The target is a DUF305 domain-containing protein from Ponticaulis sp.

Target sequence: MKTLIASTMLGMAMLASPAALADHHEEHAAKYSVKTSTIGDLLDNPETLAIFEKHLPEIVSHPQIDMGRMMTLGEAQSYEPGMISDEKLEAMDADLAALH

Starting nanobody, numbered sequentially rather than by an antibody scheme: QVQLVESGGGLVQAGGSLRLSCAASGNIADKSLFGWYRQTPGSQRELVATIASIGGKPAGNTNYVDSVKGRFTISGDNAKNTVYLQMSSLKPEDTAVYYCNLGPFLSSDPEAYEYWGQGTQVTVSS

Modelled complex:
Amino acid sequence: MKTLIASTMLGMAMLASPAALADHHEEHAAKYSVKTSTIGDLLDNPETLAIFEKHLPEIVSHPQIDMGRMMTLGEAQSYEPGMISDEKLEAMDADLAALH
Amino acid sequence: QVQLVESGGGLVQAGGSLRLSCAASGNIADKSLFGWYRQTPGSQRELVATIASIGGKPAGNTNYVDSVKGRFTISGDNAKNTVYLQMSSLKPEDTAVYYCNLGPFLSSDPEAYEYWGQGTQVTVSS
Repeated sequence: MKTLIASTMLGMAMLASPAALADHHEEHAAKYSVKTSTIGDLLDNPETLAIFEKHLPEIVSHPQIDMGRMMTLGEAQSYEPGMISDEKLEAMDADLAALH
Repeated sequence: QVQLVESGGGLVQAGGSLRLSCAASGNIADKSLFGWYRQTPGSQRELVATIASIGGKPAGNTNYVDSVKGRFTISGDNAKNTVYLQMSSLKPEDTAVYYCNLGPFLSSDPEAYEYWGQGTQVTVSS
């Protein structure tokens, strides 16, 4: 009566929800991307900001970043390819694609 | 060194239009943004619009402050190193001194040179 009911059923019910499974399936296409999301959008969303800070902390804290808010990181790369490398953008896109 | 010269300001009635020009001379760095700023007495300068400089030419992406979106258009003429601000549907609150600015974007030296024009007055009468 004690341990079987409370622990297992609550956890399994939340994980087995059709809405939760549908959310995972419907997020296969990237909601955010270094090629399509603006720097401003990435800065203003807490989840994307954390990813932005992880990969490109020098860019997030850059005193000129607000002048580029309407650019994508792909566009900004041409201005500073040493700080914004292809490797960092690919790693950042992988993390962005994992967001649900 | 870079010099910026604004022109095209003046007096206009509400609802009217003006086109500001900013002619840039000298060697423009590859990694720069052109901007228009405005200032009223007793206030700080505020950014109005930017255009990216690609290869030293004002031809990249544009950005606007919300209060001017749909009314103002920033553009560049690559052949003349000139930036324009087309202002339409002008309102009395657009009255200000308008300054052209050229500064580095994402420079590894954040204290790299920034250049300002002397400003041009825009006055919008009600």

All structures and outcomes here are computed predictions, and none has been tested by experiment.

Trial 1 grafts F105T onto the starting design, the first reference, and is predicted to loosen its grip on the target. F105, in the binder's CDR3, lies against target Q64, M67, G68, M71, A76 and Y79. The variant cannot be placed with confidence. A small, polar threonine probably covers too little of this largely hydrophobic patch.

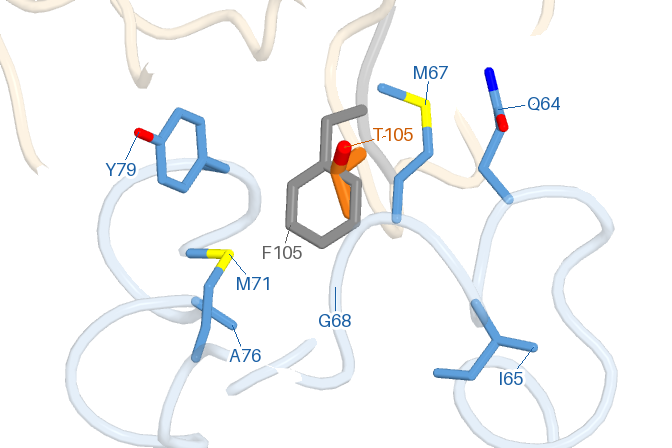
F105T, with the old side chain in gray, the new one in orange, and target Q64, I65, M67, G68, M71, A76 and Y79 in blue. Here and below, any dashes link polar atoms that lie close in one sampled model; the text counts only contacts that most of the models share.

Trial 2 makes the CDR3 swap L106M, and the binder is predicted to bind more loosely. The leucine nestles against target I59, H62 and E80, while its backbone hydrogen-bonds to Q64. Methionine gives no reliable pose. It is also hydrophobic, so leucine's branched, less flexible shape may be what matters.

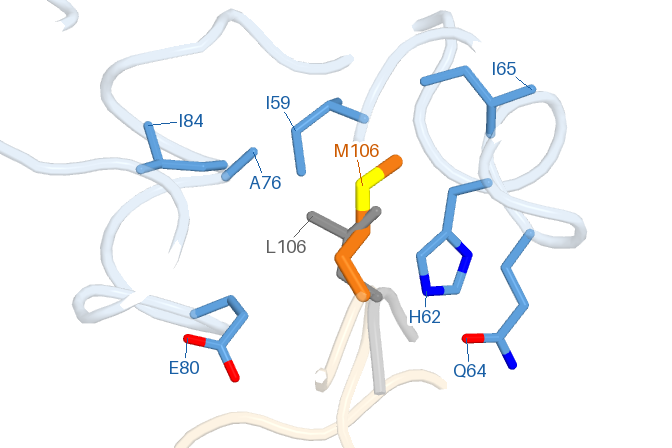
L106M beside target I59, H62, Q64 and E80.

In trial 3, the modeling suggests that F105D weakens binding relative to the reference. The binder's position becomes uncertain. Aspartate removes the ring and would bring a charge up against target M67 and M71, where shedding its water is presumably costly.

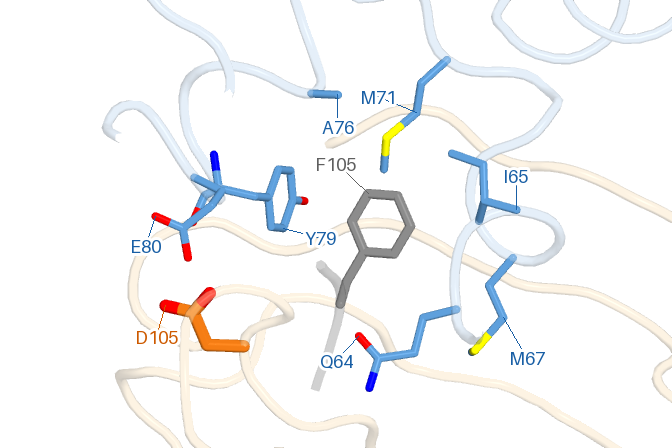
F105D, laid onto the earlier design's pose, with target M67, M71, A76 and Y79.

Trial 4, S53W in CDR2, is expected to make a tighter binder than the reference. Neither the serine nor the tryptophan keeps a steady contact with the target, so the contacts do not explain the gain. The swap is kept, and this design becomes the reference.

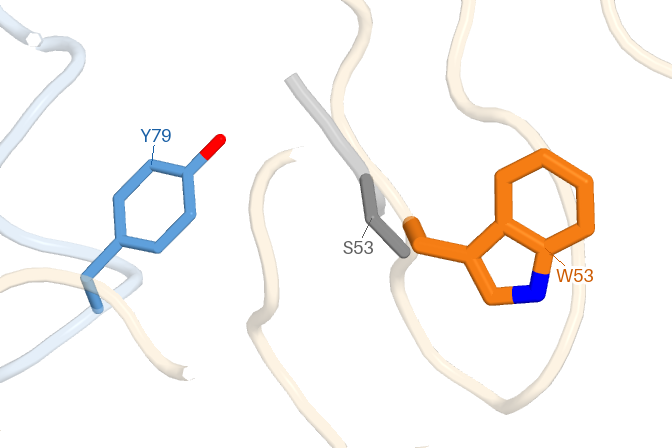
S53W with target Y79.

Trial 5 builds F105L from the new reference, and the variant is computed to be the far weaker binder. Here the phenylalanine meets target Q64, M67, G68, M71 and Y79, whereas leucine yields no trustworthy arrangement. Hydrophobicity alone seems insufficient, and the patch may need the ring's flat face.

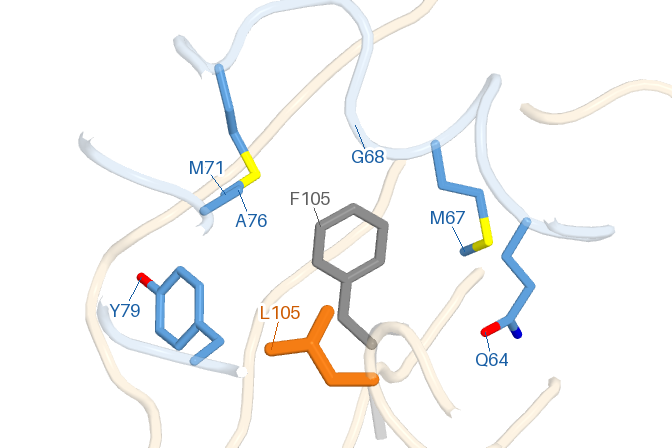
F105L among target Q64, M67, G68, M71, A76 and Y79.

Trial 6 puts L106Y onto the reference and greatly loosens its predicted grip. Leucine fits against target I59, H62 and E80, but the tyrosine variant has no dependable placement. A longer, rigid ring with a polar tip may not fit the same space.

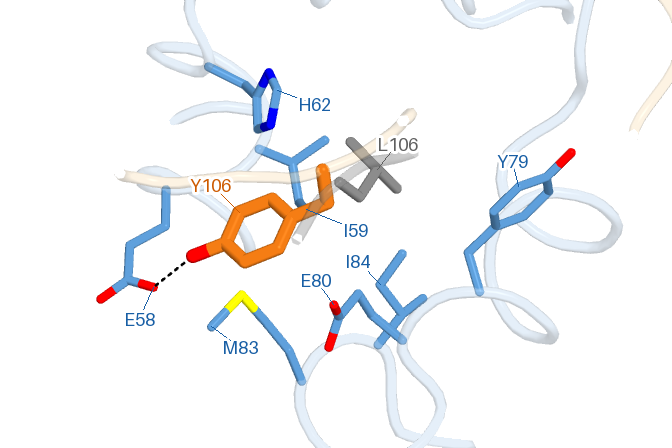
L106Y near target I59, H62, Y79, E80 and I84.

Trial 7 returns to L106M, now alongside W53, and predicted binding is far looser than the reference's. Again no clear pose emerges to replace leucine's packing with target I59, H62 and E80. A loss in both backgrounds strengthens the inference that this site selects for shape.

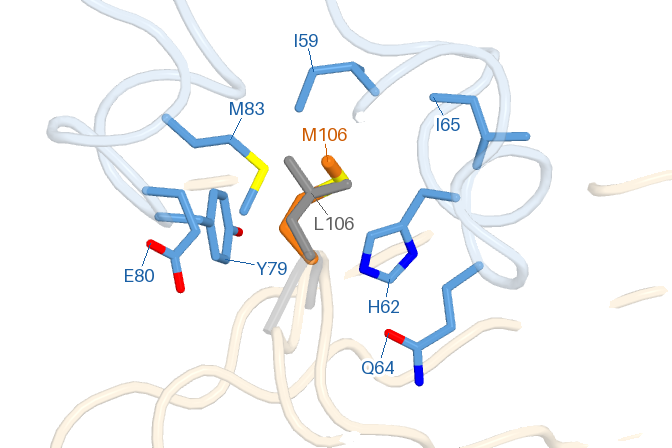
L106M with target I59, H62, Y79 and E80.

For trial 8, the modeled complex suggests that E114S leaves binding about the same. E114, in the binder's CDR3, only grazes target Q64 and M67, and serine makes no lasting contact. The negative charge appears to contribute little. The reference keeps E114.

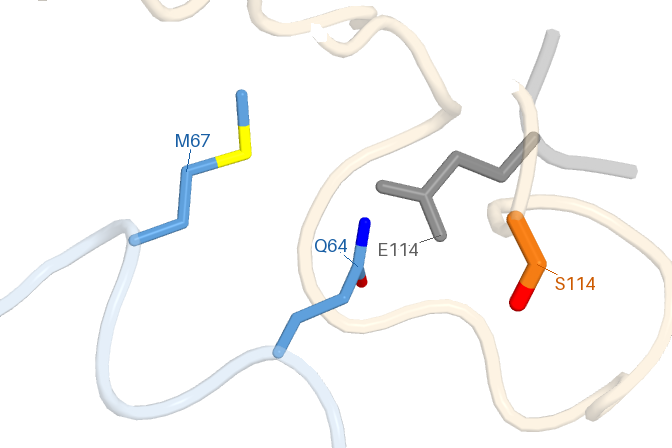
E114S near target Q64 and M67.

Trial 9, S108E in CDR3, is expected to make the binder neither appreciably tighter nor looser. Serine just brushes target M83. Glutamate packs against that methionine but also brings its charge close to the like-charged target E80, so added packing and repulsion may cancel. The swap is not carried forward.

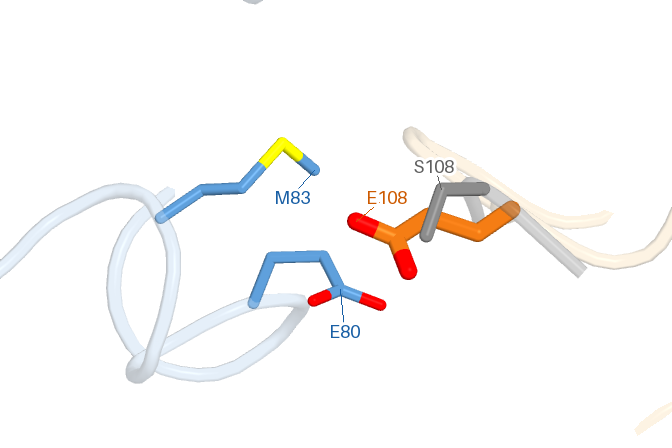
S108E beside target E80 and M83.

Trial 10 builds S32R from the reference, and it is predicted to be the weaker binder. S32, in CDR1, makes only glancing contact with target Y79, and the arginine variant's pose is unresolved. So slight a contact hardly explains the loss, though a long, charged side chain could disturb the loop.

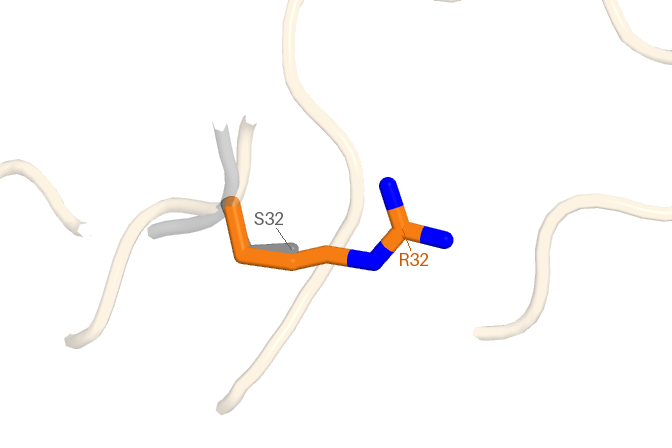
S32R, with no target residue close enough to be drawn.

In trial 11, adding S107R to the reference loosens its modeled hold on the target. This CDR3 serine hydrogen-bonds to target H62 through its backbone. With arginine the binder has no well-defined placement, perhaps because the extra bulk or charge hinders the loop's close approach.

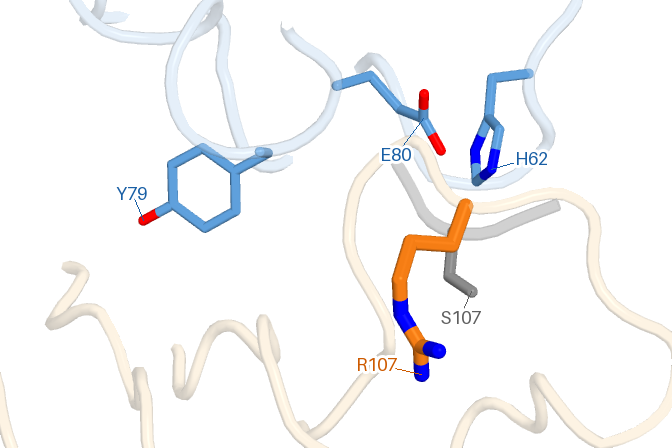
S107R with target H62, Y79 and E80.

Trial 12 tests K31Y in CDR1, and computed binding is looser. The lysine rests against target Y79, while the tyrosine variant does not dock convincingly. Two aromatic rings can pack well together, but a flexible, positive side chain may be better suited to a spot next to target E80.

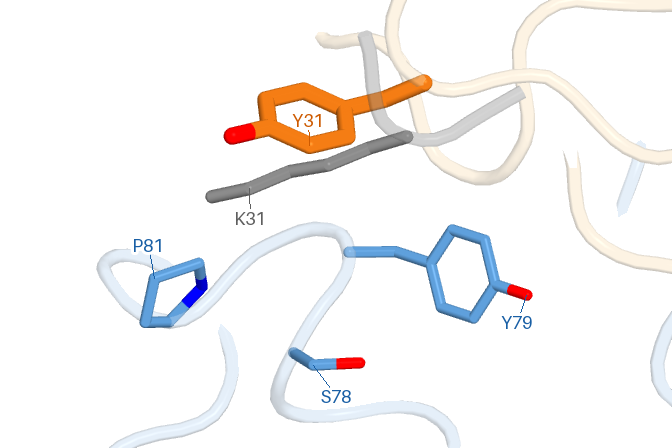
K31Y beside target S78, Y79 and P81.

In trial 13, the modeled complex suggests that E114D makes little difference to binding. The shorter aspartate keeps the charge but gives up glutamate's faint touch on target Q64 and M67. As with serine, the position looks tolerant, and the reference stands.

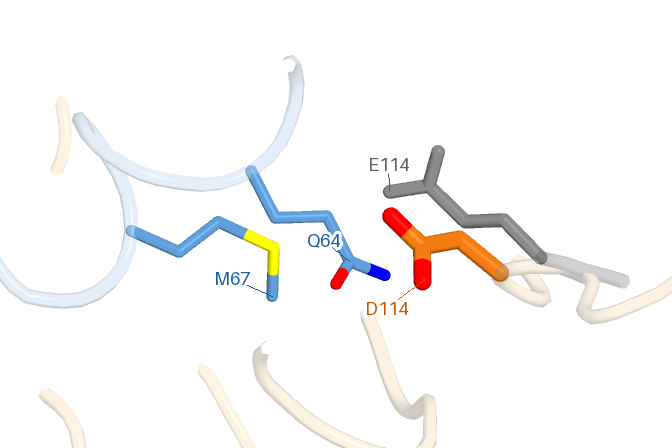
E114D near target Q64 and M67.

Trial 14, L33I in CDR1, is predicted to make a far tighter binder. Both side chains contact target M67, M71 and Y79, and the new contacts appear elsewhere. Binder K31 gains a hydrogen bond to the backbone of target Y79 and a salt bridge with target E80, while binder I54 settles against target S78. Isoleucine branches closer to the backbone, which may hold CDR1 in a shape that seats the neighboring residues better. This design, carrying S53W and L33I, becomes the reference.

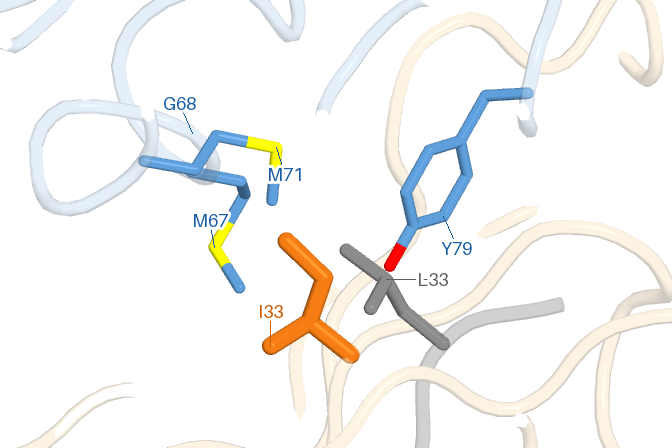
L33I among target M67, G68, M71 and Y79.

Trial 15 builds I33W from that reference, and it is computed to be much the weaker binder. Isoleucine fits against target M67, M71 and Y79, but no credible pose is found with tryptophan. Binder F105 leans on those same residues, so there is probably no room for another large ring.

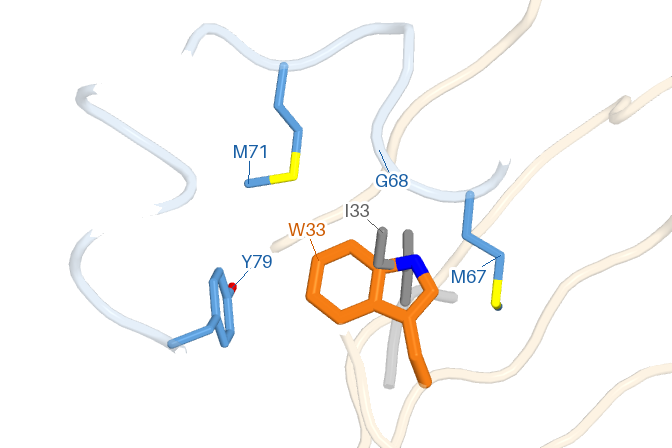
I33W among target M67, G68, M71 and Y79.

Trial 16 grafts F105W onto the reference and sharply loosens its predicted grip. Tryptophan retains the contacts with target M67, G68, M71, A76 and Y79, trades I65 for I39 and Q64, and hydrogen-bonds to the Q64 backbone. Binder N63 gains packing with target M71, and binder P104 exchanges its packing against target Q64 for a backbone hydrogen bond. However, binder K31 loses its salt bridge to target E80, and binder I54 comes off target S78. The larger ring seems to win local contacts at the expense of the overall fit.

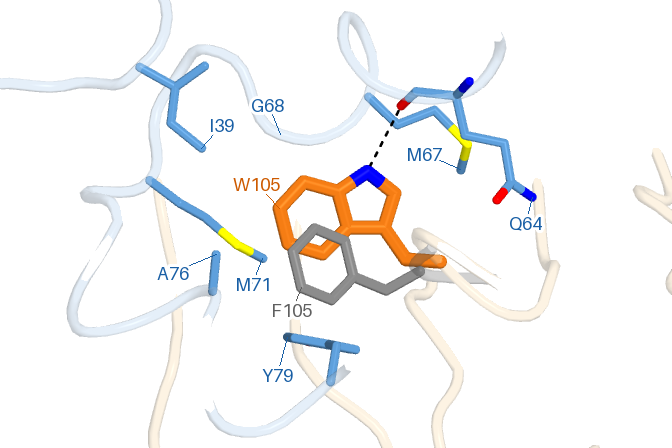
F105W with target I39, Q64, M67, G68, M71, A76 and Y79.

Trial 17 makes the CDR2 swap I54R, and the binder is predicted to bind more tightly. Isoleucine lies against target S78 and Y79. Arginine keeps the Y79 packing and hydrogen-bonds to the S78 backbone, which suggests that a long stem with a donor tip suits this spot. Binder S32 also gains a backbone hydrogen bond to target Y79, although binder I33 loses contact with target M71 and binder S107 loses its backbone bond to target H62. The swap joins the reference.

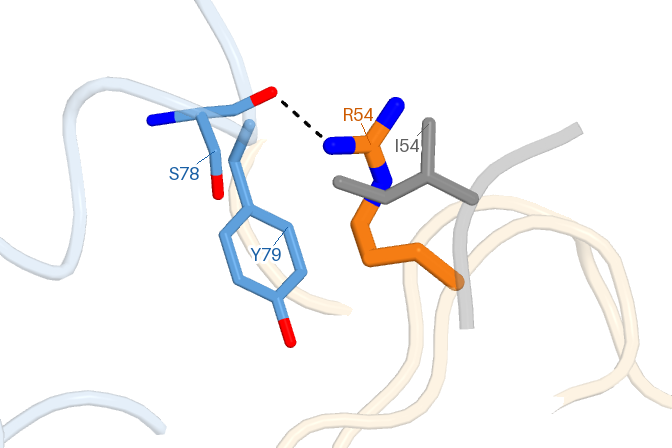
I54R beside target S78 and Y79.

For trial 18, the modeled complex suggests that S107N leaves binding essentially unchanged. Both residues hydrogen-bond to target Q64 through the binder's backbone. The position appears to accept a modest polar side chain, in contrast to the earlier arginine. The reference keeps S107.

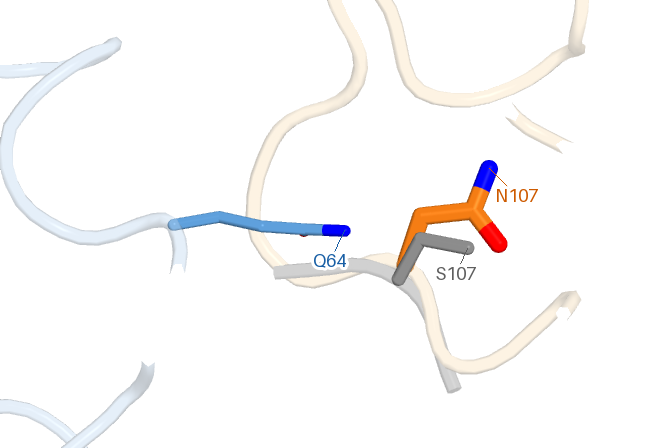
S107N with target Q64.

Trial 19, P104L in CDR3, is expected to make a far looser binder, and the reference stands. Proline presses against target Q64, whereas leucine only skims Q64 and M67. Binder S107 regains its backbone bond to target H62, but binder K31 loses its salt bridge to target E80. Target Y79 also loses its hydrogen bond with binder S32 and its packing with binder A52. Such widespread changes suggest that proline's rigidity helps position the whole binding surface.

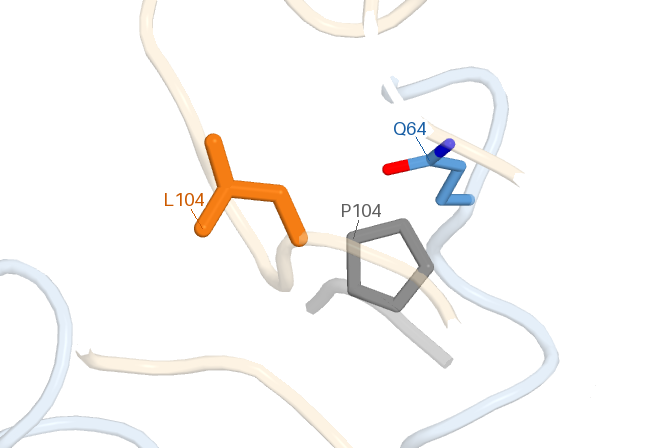
P104L beside target Q64.

The best design overall is the one from trial 17. It carries L33I, S53W and I54R, has a confidently modeled interface, and is predicted to bind far better than the start.

Final sequence: QVQLVESGGGLVQAGGSLRLSCAASGNIADKSIFGWYRQTPGSQRELVATIAWRGGKPAGNTNYVDSVKGRFTISGDNAKNTVYLQMSSLKPEDTAVYYCNLGPFLSSDPEAYEYWGQGTQVTVSS

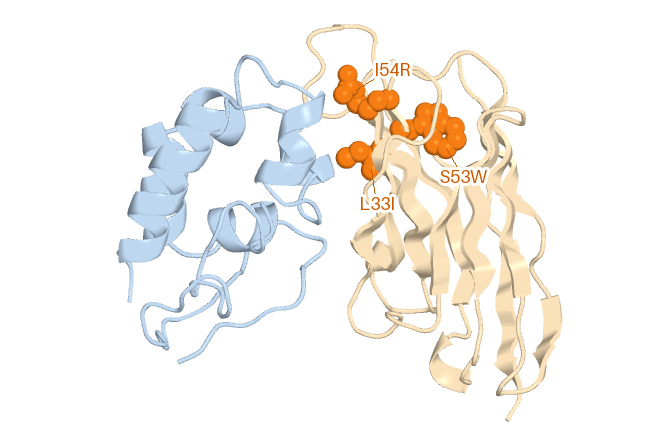
The final complex, with the target in pale blue, the binder in pale orange, and the side chains that differ from the start as orange spheres.

Against this target, the predictions favor a closely fitted hydrophobic center. Binder F105 covers the largely helical patch of target I65, M67, G68, M71, A76 and Y79, where phenylalanine outperforms smaller, charged and larger replacements. Binder position 106 favors leucine over methionine or tyrosine against target I59, H62, Y79 and E80. Position 33 favors a compact, beta-branched isoleucine beside target M67, and position 104 favors proline against target Q64.

Around that center, the predictions favor polar links to target S78, Y79 and E80, supplied by the long, positive side chains of binder K31 and R54 and the backbone of the small S32. The backbones of binder L106 and S107 hold target Q64, with serine or asparagine acceptable at 107. The binder's framework adds contacts from L47, N61 and N63 to target M70 and E75, though no swap tests them, and W53 is favored for reasons the contacts do not show. Binder positions 108 and 114 tolerate the swaps tried. The changes to avoid are bulky replacements at 31, 32, 33 and 107 and departures from P104, F105 and L106, even ones that look conservative or add local contacts.